# A nanobody against a Bdellovibrionales nucleotidyltransferase

The target is a polymerase beta nucleotidyltransferase domain-containing protein from an unclassified member of the Bdellovibrionales, possibly just one domain of it.

Target sequence: MKTIYLNDAQKKIVLEILTRHFPNQKYFIFGSRATGKKLKPFSDLDIAIQSTTRLNDPSLAKASEDFSASDLPFKVDLVDLDSISPEFISNIKSDLILLTETTPTNPSR

Starting nanobody: QVQLQESGGGLVQAGGSLRLSCAASGNISSINALGWYRQAPGKEREFVAAITKKGTPQYADSVKGRFTISRDNAKNTVYLQMNSLKPEDTAVYYCASPSEEYWGQGTQVTVSS

Backbone model:
């Protein structure tokens, strides 16, 4: 089972914000907090959202505002998985980790 | 742009204490946390401690229990209280943003045996 590089408190904050703004959607972690490669103590958190409809800019902006107001020490970058290029998808596809309440965490150093 | 200015470094005997300060100025609203990194000669720069806007600290394992990070939001200043110093703590200490986009000039801490 792949782990994500967050602690449990951070995962709880992320899921609370995501489920509030994007209910009943799938959320994936990618980038350094999914792979552990080139991970720095406060590397950005990259999240891809897979929804049944294209996400609009106001909903992404409102979620980003809540992330900025939270106690997370890093920036959270949100992308709509259905809106990114096929080349971008192919580059991250093997690194995607489904984020749920049961996704195991590995606190980074 | 953001400017970070460290102060408080120096020479101290093992077992002693120092307090470092990092004053932040400029367009600091985008910075969710400030922290300290250190670099000893011949070694890679390593994370020491960081603190969020709301005051939540995080520490490297090597300094837990000995170092305390705090912040004064009114002054936009972060402090690193270093107690029970060991020769292994000898390094240049840098204040930095978590994105590592902004760094201070560094302040030397030397712990003699």
């Amino acid at each position: 089972m792949k782990t994500i590089y967050l602690n449990d408190a951070q995962k709880k904050i992320v899921l609370e914000i995501l489920t509030r703004h994007f209910p009943n959607q799938k959320y994936f972690i990618f980038g350094s907090r999914a792979t552990g490669k080139k991970l720095k103590p406060f590397s950005d958190l990259d999240i891809a959202i897979q929804s049944t409809t294209r996400l609009n800019d106001p909903s992404l902006a409102k979620a980003s505002e809540d992330f900025s107001a939270s106690d997370l020490p890093f920036k959270v970058d949100l992308v709509d998985l259905d809106s990114i290029s096929p080349e971008f998808i192919s580059n991250i596809k093997s690194d995607l980790i489904l984020l749920t309440e049961t996704t195991p965490t590995n606190p980074s150093r | 742009q953001v400017q970070l200015q460290e102060s408080g470094g120096g020479l101290v005997q093992a077992g002693g204490s120092l307090r470092l300060s990092c004053a932040a100025s400029g367009n600091i609203s985008s910075i969710n946390a400030l922290g300290w990194y250190r670099q000893a000669p011949g070694k890679e720069r390593e994370f020491v401690a960081a603190i969020t806007k709301k005051g939540t600290p995080q520490y490297a394992d090597s300094v837990k229990g000995r170092f305390t990070i705090s912040r004064d939001n009114a002054k936009n200043t972060v402090y690193l209280q270093m107690n029970s110093l060991k020769p292994e703590d000898t390094a240049v200490y840098y204040c930095a943003s978590p994105s590592e986009e902004y760094w201070g000039q560094g302040t030397q801490v030397t712990v003699s045996s």

The site spans two stretches of the target, mostly loop: Lys40 to Phe42, and Ala69 to Phe74. Numbering is sequential along each chain, not by an antibody scheme. All structures and binding effects here are computed, not measured.

In the starting model, the binder's CDR1 residues Asn32 and Ala33 rest on target Pro73. In CDR2, Thr52 and Thr56 hydrogen-bond to target Asp71, with Lys54 alongside. The binder's Ala50, Gln58 and Pro98 lie against target Phe42, framework Phe47 meets target Pro41, and CDR3 Glu100 forms a salt bridge with target Lys40.

Each design makes replacements in the baseline, the best binder so far, and is compared with it.

## Around target Asp71 and Pro73

What happens when the binder takes A33L, K54P and T56I? The modelled interaction gets weaker, and no reliable pose emerges. Proline cannot repeat Lys54's hydrogen bond to the backbone of target Ala69, and isoleucine lacks the hydroxyl that Thr56 offers Asp71. Either loss could matter, as could the added bulk at 33.

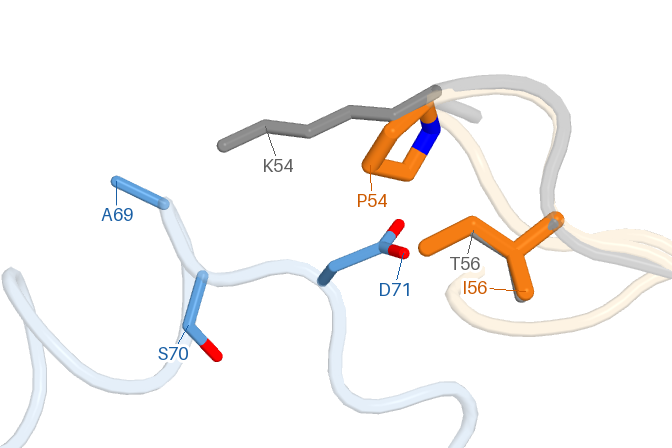
T56I and K54P laid onto the earlier pose near target Ala69 and Asp71, with old side chains gray, new ones orange and target residues blue. Only one of the repeated predictions is pictured each time, with dashes for its possible hydrogen bonds; the description keeps to bonds found in a majority of the models.

How do N32F, A33Y and T52V fare? They weaken the modelled interaction and leave the binder's placement uncertain. Rings can stack on a proline such as target Pro73, but these two may not fit. The design also gives up side chains that hydrogen-bond to the target: Asn32 to the Phe74 backbone, and Thr52 to Asp71.

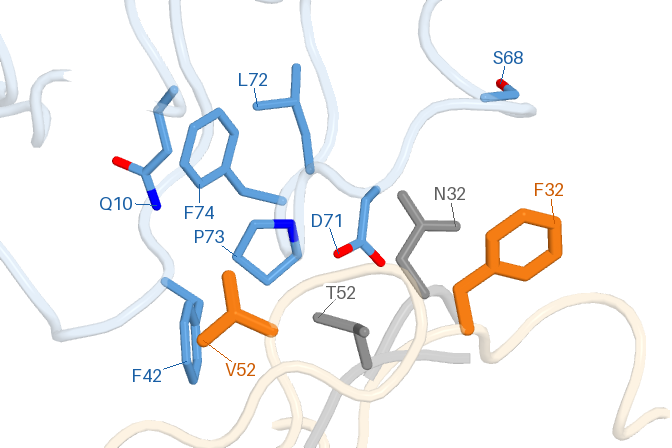
N32F and T52V laid onto the earlier pose, with target Asp71, Pro73 and Phe74.

What about T52N, T56I and P98G? Again the modelled interaction is weaker, with no dependable pose. Asparagine is polar but reaches differently from threonine, so both CDR2 bonds to target Asp71 are at risk. Glycine also removes the ring that lay against target Phe42.

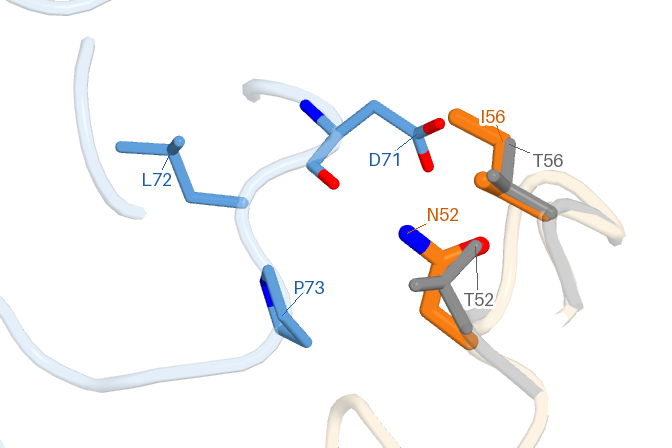
T52N and T56I laid onto the earlier pose beside target Asp71, Leu72 and Pro73.

Where do N32A, T52V and E100F lead? To a weaker modelled interaction and an unresolved pose. All three replace polar groups with hydrocarbon, including the charge that paired with target Lys40. Their separate costs cannot be told apart.

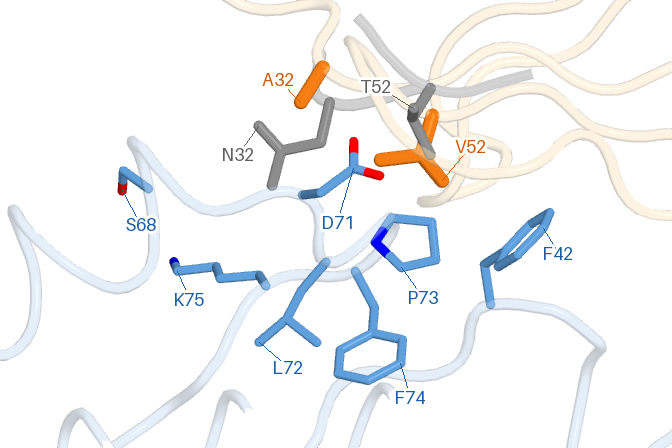
N32A and T52V laid onto the earlier pose near target Asp71, Pro73 and Phe74.

## CDR1 and the neighbouring loops

Does I31L make a difference? The modelled interaction stays about the same, though this design also lacks a trustworthy pose. The binder's Ile31 has no persistent target contact, so exchanging it for an isomer plausibly changes little. The baseline stands.

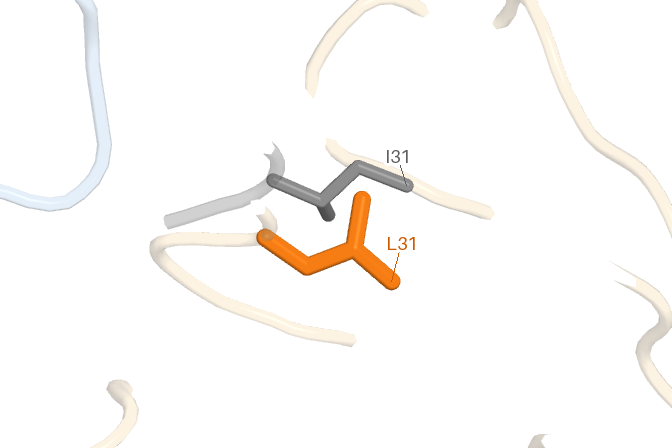
I31L, with no target residue close enough to be drawn.

What follows from N32F, Q58R and P98V? The modelled interaction weakens, and the binder finds no clear position. Two of its contacts with target Phe42 change along with CDR1. Arginine may be unwelcome on a face that also carries Lys40, but this design does not isolate it.

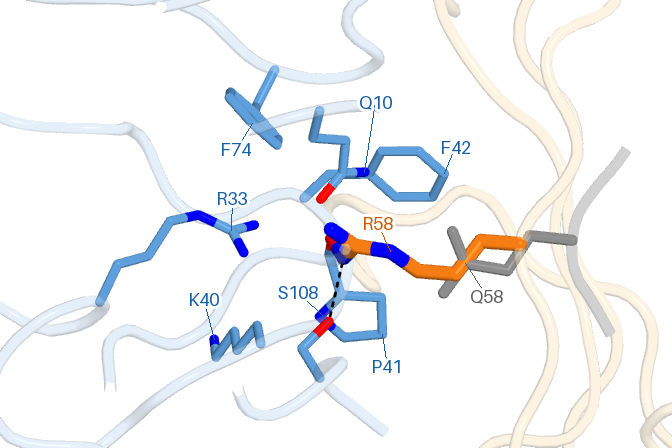
Q58R, with target residues including Lys40, Pro41 and Phe42.

How does the target receive A33G, K54R and T56N? The modelled interaction is weaker, without a settled pose. Arginine keeps the charge and asparagine can still donate a hydrogen bond, so geometry near target Asp71 may matter too. Alternatively, the cost may lie in losing the Ala33 methyl against target Pro73.

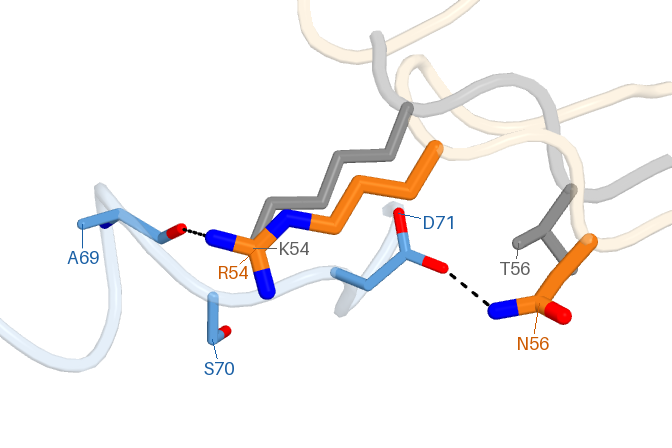
K54R and T56N beside target Ala69, Ser70 and Asp71.

What do A33L, T52V and T56K do together? They give a weaker modelled interaction and no credible placement. Lysine could in principle pair with target Asp71, but it is much longer than threonine, and both hydroxyls that held that carboxylate are gone.

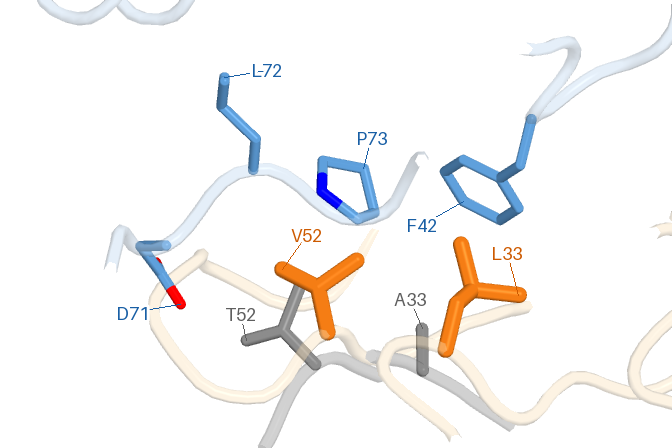
T52V and A33L laid onto the earlier pose, with target Phe42, Asp71 and Pro73.

And T52I, T56V and P98A? The modelled interaction gets weaker here too, with the pose in doubt. Isoleucine and valine keep threonine's branching but cannot hydrogen-bond through their side chains. That suggests shape alone does not satisfy target Asp71, although the replacement at 98 may contribute.

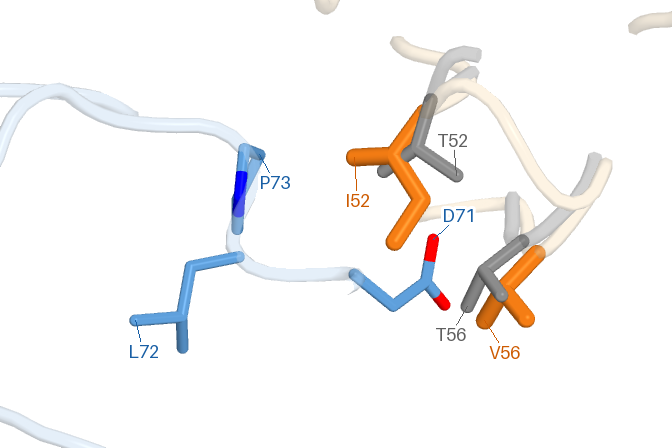
T52I and T56V laid onto the earlier pose near target Asp71 and Pro73.

## Around target Phe42

What does P98D do on its own? The modelled interaction gets much stronger, and this design becomes the baseline. Like the proline, Asp98 lies against target Phe42. Elsewhere, binder Asn32 now presses on target Phe74, and binder Lys54 gains a backbone hydrogen bond to Asp71.

Replacing proline frees the CDR3 backbone, and a negative charge may suit the nearby target lysines. Both explanations are inferences. Glycine, valine and alanine at 98 appeared only with other replacements, so they cannot show whether aspartate is special.

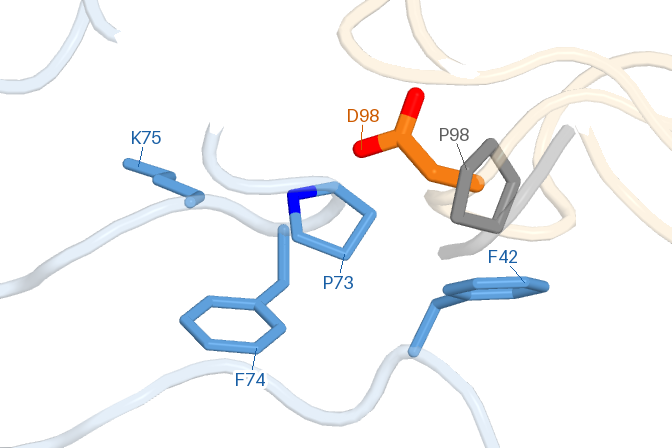
P98D, with target Phe42, Pro73, Phe74 and Lys75.

What comes of adding L34I and Q58E? The modelled interaction strengthens, and both are carried forward. Binder residue 34 has no lasting target contact in either form. Gln58 rested on target Phe42, whereas Glu58 only grazes Phe42 and Arg109. An acid near that arginine may help, but the contacts do not explain the gain or assign it to either replacement.

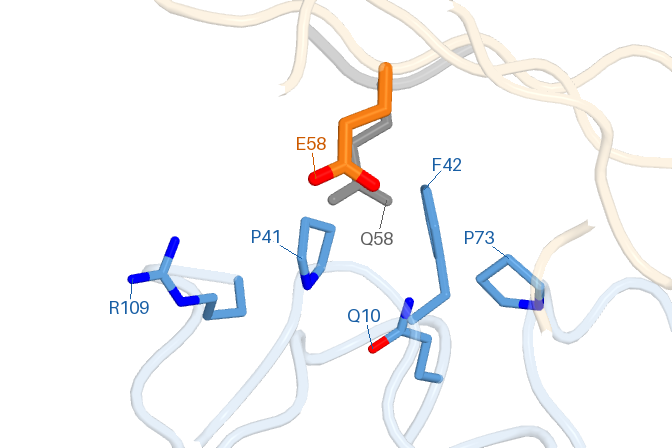
Q58E, with target residues including Gln10, Phe42 and Arg109.

## CDR2 and target Asp71

How does the baseline respond to T52K, K54L and E101D? The modelled interaction becomes much weaker. Lys52 hydrogen-bonds to the backbone of target Ser70 instead of Asp71, while Leu54 loses the lysine's bonds and merely brushes Ala69. Asp101 touches target Lys40, but Glu100's salt bridge to it disappears.

The pose shifts, bringing binder Ala33 and Tyr37 onto target Phe42 and taking Phe47 off Pro41. The new contacts apparently do not cover the losses.

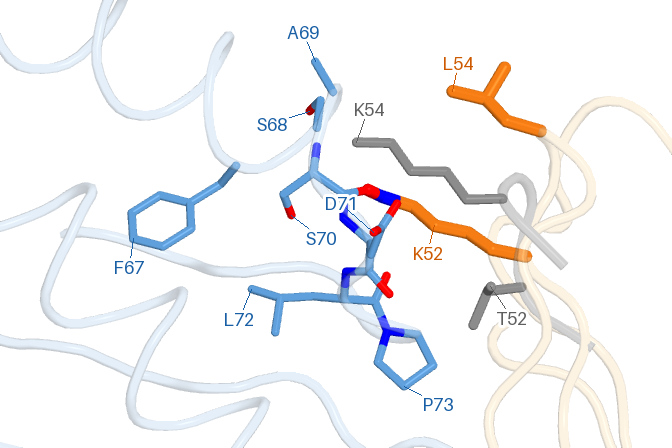
T52K and K54L, with target Ala69, Ser70, Asp71 and Leu72.

What about T52K alone? The modelled interaction is again much weaker, and no reliable pose is found. Binder Thr52 hydrogen-bonds to target Asp71 while fitting against Pro73. In this setting, a complementary charge does not seem to replace that compact fit.

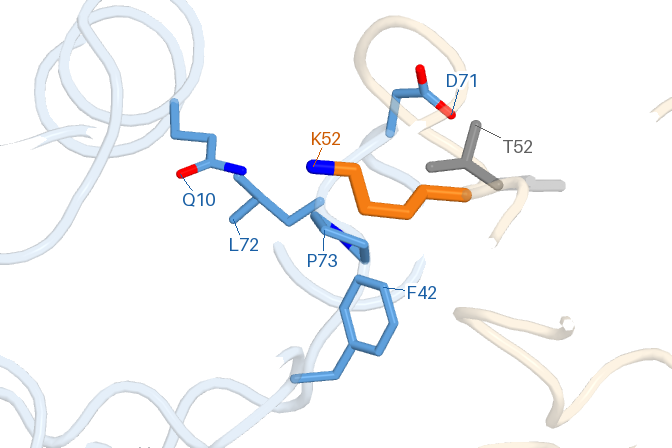
T52K laid onto the earlier pose near target Asp71, Leu72 and Pro73.

What if N32R and E101D accompany T52K? The modelled interaction is about level with the baseline, which stays. Arg32 extends the CDR1 contact beyond target Pro73 and Phe74 to Lys75. Lys52 now forms a salt bridge with Asp71, and Asp101 takes over Glu100's bridge to Lys40.

The pose shifts, with binder Ala33 and Tyr37 reaching target Phe42 and Phe47 leaving Pro41. The two accompanying replacements together offset the cost of Lys52, perhaps by letting it approach Asp71 differently.

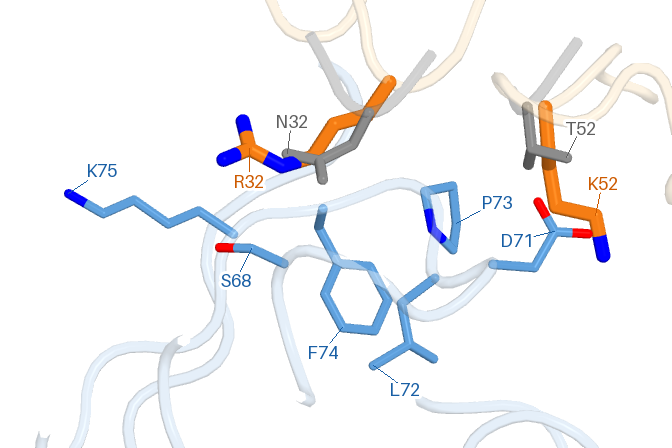
N32R and T52K, with target Asp71, Pro73, Phe74 and Lys75.

## CDR3 and target Lys40

What does E101D contribute alone? It weakens the modelled interaction. Binder Glu101 had no stable contact, and Asp101 pairs with target Lys40, but Glu100 loses its own bridge. Binder Ala33 and Tyr37 gain contacts, while Phe47 leaves target Phe42 and Thr52 leaves Pro73. The new salt bridge is thus an exchange, seemingly paid for in packing.

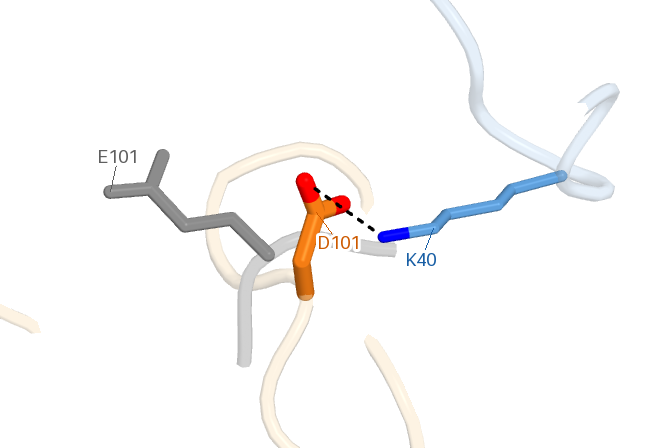
E101D near target Lys40, with the old binder laid onto the new pose.

And the neighbouring E100D? The modelled interaction also gets weaker. Aspartate is one carbon shorter than glutamate, and the bridge to target Lys40 is lost, presumably for lack of reach. Binder Ala33 and Tyr37 pick up target Phe42 and Pro41 respectively, but Phe47 loses Phe42.

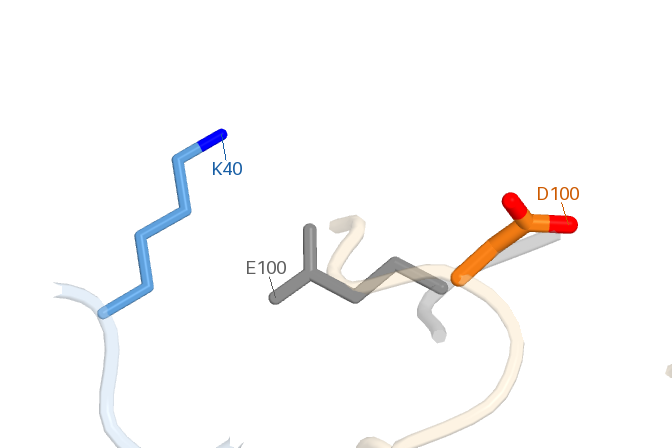
E100D beside target Lys40.

How does E100D fare with N32R and K54L? The modelled interaction is weaker than the baseline's. Arg32 reaches target Lys75, but Leu54 loses the bond to Ala69 while keeping its backbone bond to Asp71, and Asp100 finds no regular partner. In a shifted pose, binder Phe47 trades target Pro41 and Phe42 for Arg109, and Thr52 comes off Pro73.

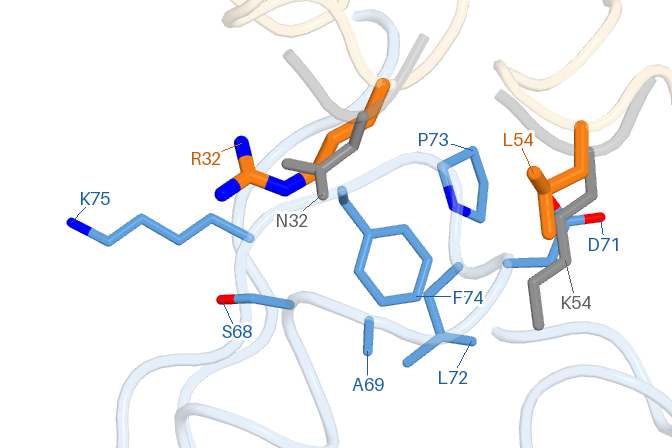
N32R and K54L, with target Ala69, Asp71, Pro73 and Lys75.

What happens with N32R, T52K and E100D? The modelled interaction gets stronger, and all three are kept. Arg32 lies along target Pro73, Phe74 and Lys75, and Lys52 forms a salt bridge with Asp71 while touching Pro73. Asp100 rests on Pro41 instead of pairing with Lys40.

The pose shifts: binder Ala33 and Tyr37 meet target Phe42, and Tyr37 hydrogen-bonds to its backbone, while Phe47 leaves Pro41 and Lys54 loses its backbone bond to Asp71. T52K and E100D each hurt alone, so the gain belongs to the combination. Lys52 bridges to Asp71 only in designs carrying Arg32, suggesting that the two cooperate.

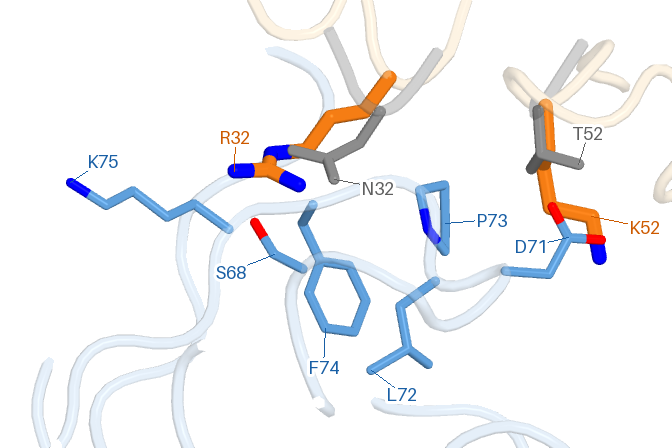
N32R and T52K, with target residues including Asp71, Pro73 and Lys75.

## The whole interface

This last design is the best overall, carrying N32R, L34I, T52K, Q58E, P98D and E100D. Its modelled interaction is much stronger than the starting nanobody's, though the predicted interface is only moderately certain.

Final nanobody: QVQLQESGGGLVQAGGSLRLSCAASGNISSIRAIGWYRQAPGKEREFVAAIKKKGTPEYADSVKGRFTISRDNAKNTVYLQMNSLKPEDTAVYYCASDSDEYWGQGTQVTVSS

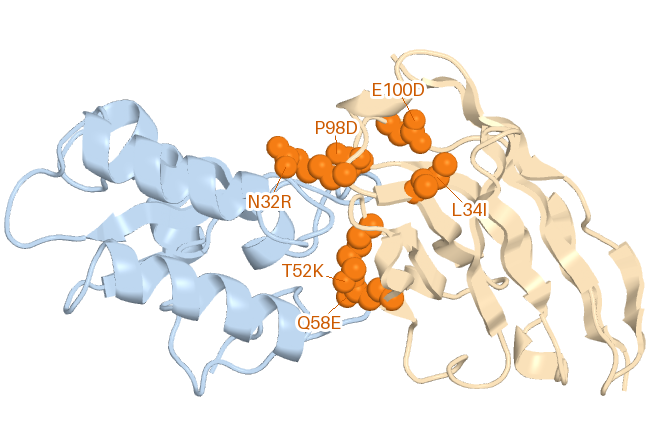
The final complex, with the target pale blue, the binder pale orange and side chains that differ from the start as orange spheres.

What does this target want from a binder? Around its Asp71, the predictions favor hydrogen-bond donors and positive charge: Thr56, Lys54 reaching the Ala69 backbone, and Lys52 when accompanied by Arg32 and Asp100. Along its Pro73 to Lys75, they favor a long arginine at binder position 32 beside a small alanine at 33.

Target Pro41 and Phe42 take close packing. The binder's Ala33, Tyr37, Phe47, Ala50 and Asp98 surround Phe42, while Ala96, Asp100 and Trp103 cover Pro41. Aspartate at 98 is the clearest single predicted gain, and in the final model its backbone bonds to target Lys40. At the edges, binder Glu58 hydrogen-bonds to target Asn7 and Gln10, and framework Glu44 pairs with Arg109.

The predictions disfavor designs with hydrophobic replacements at binder positions 52, 54 and 56, or bulk at 33, although these were tried only in combinations. They also disfavor T52K, E100D or E101D alone. A charged side chain earns its place here when the surrounding residues and the pose accommodate it.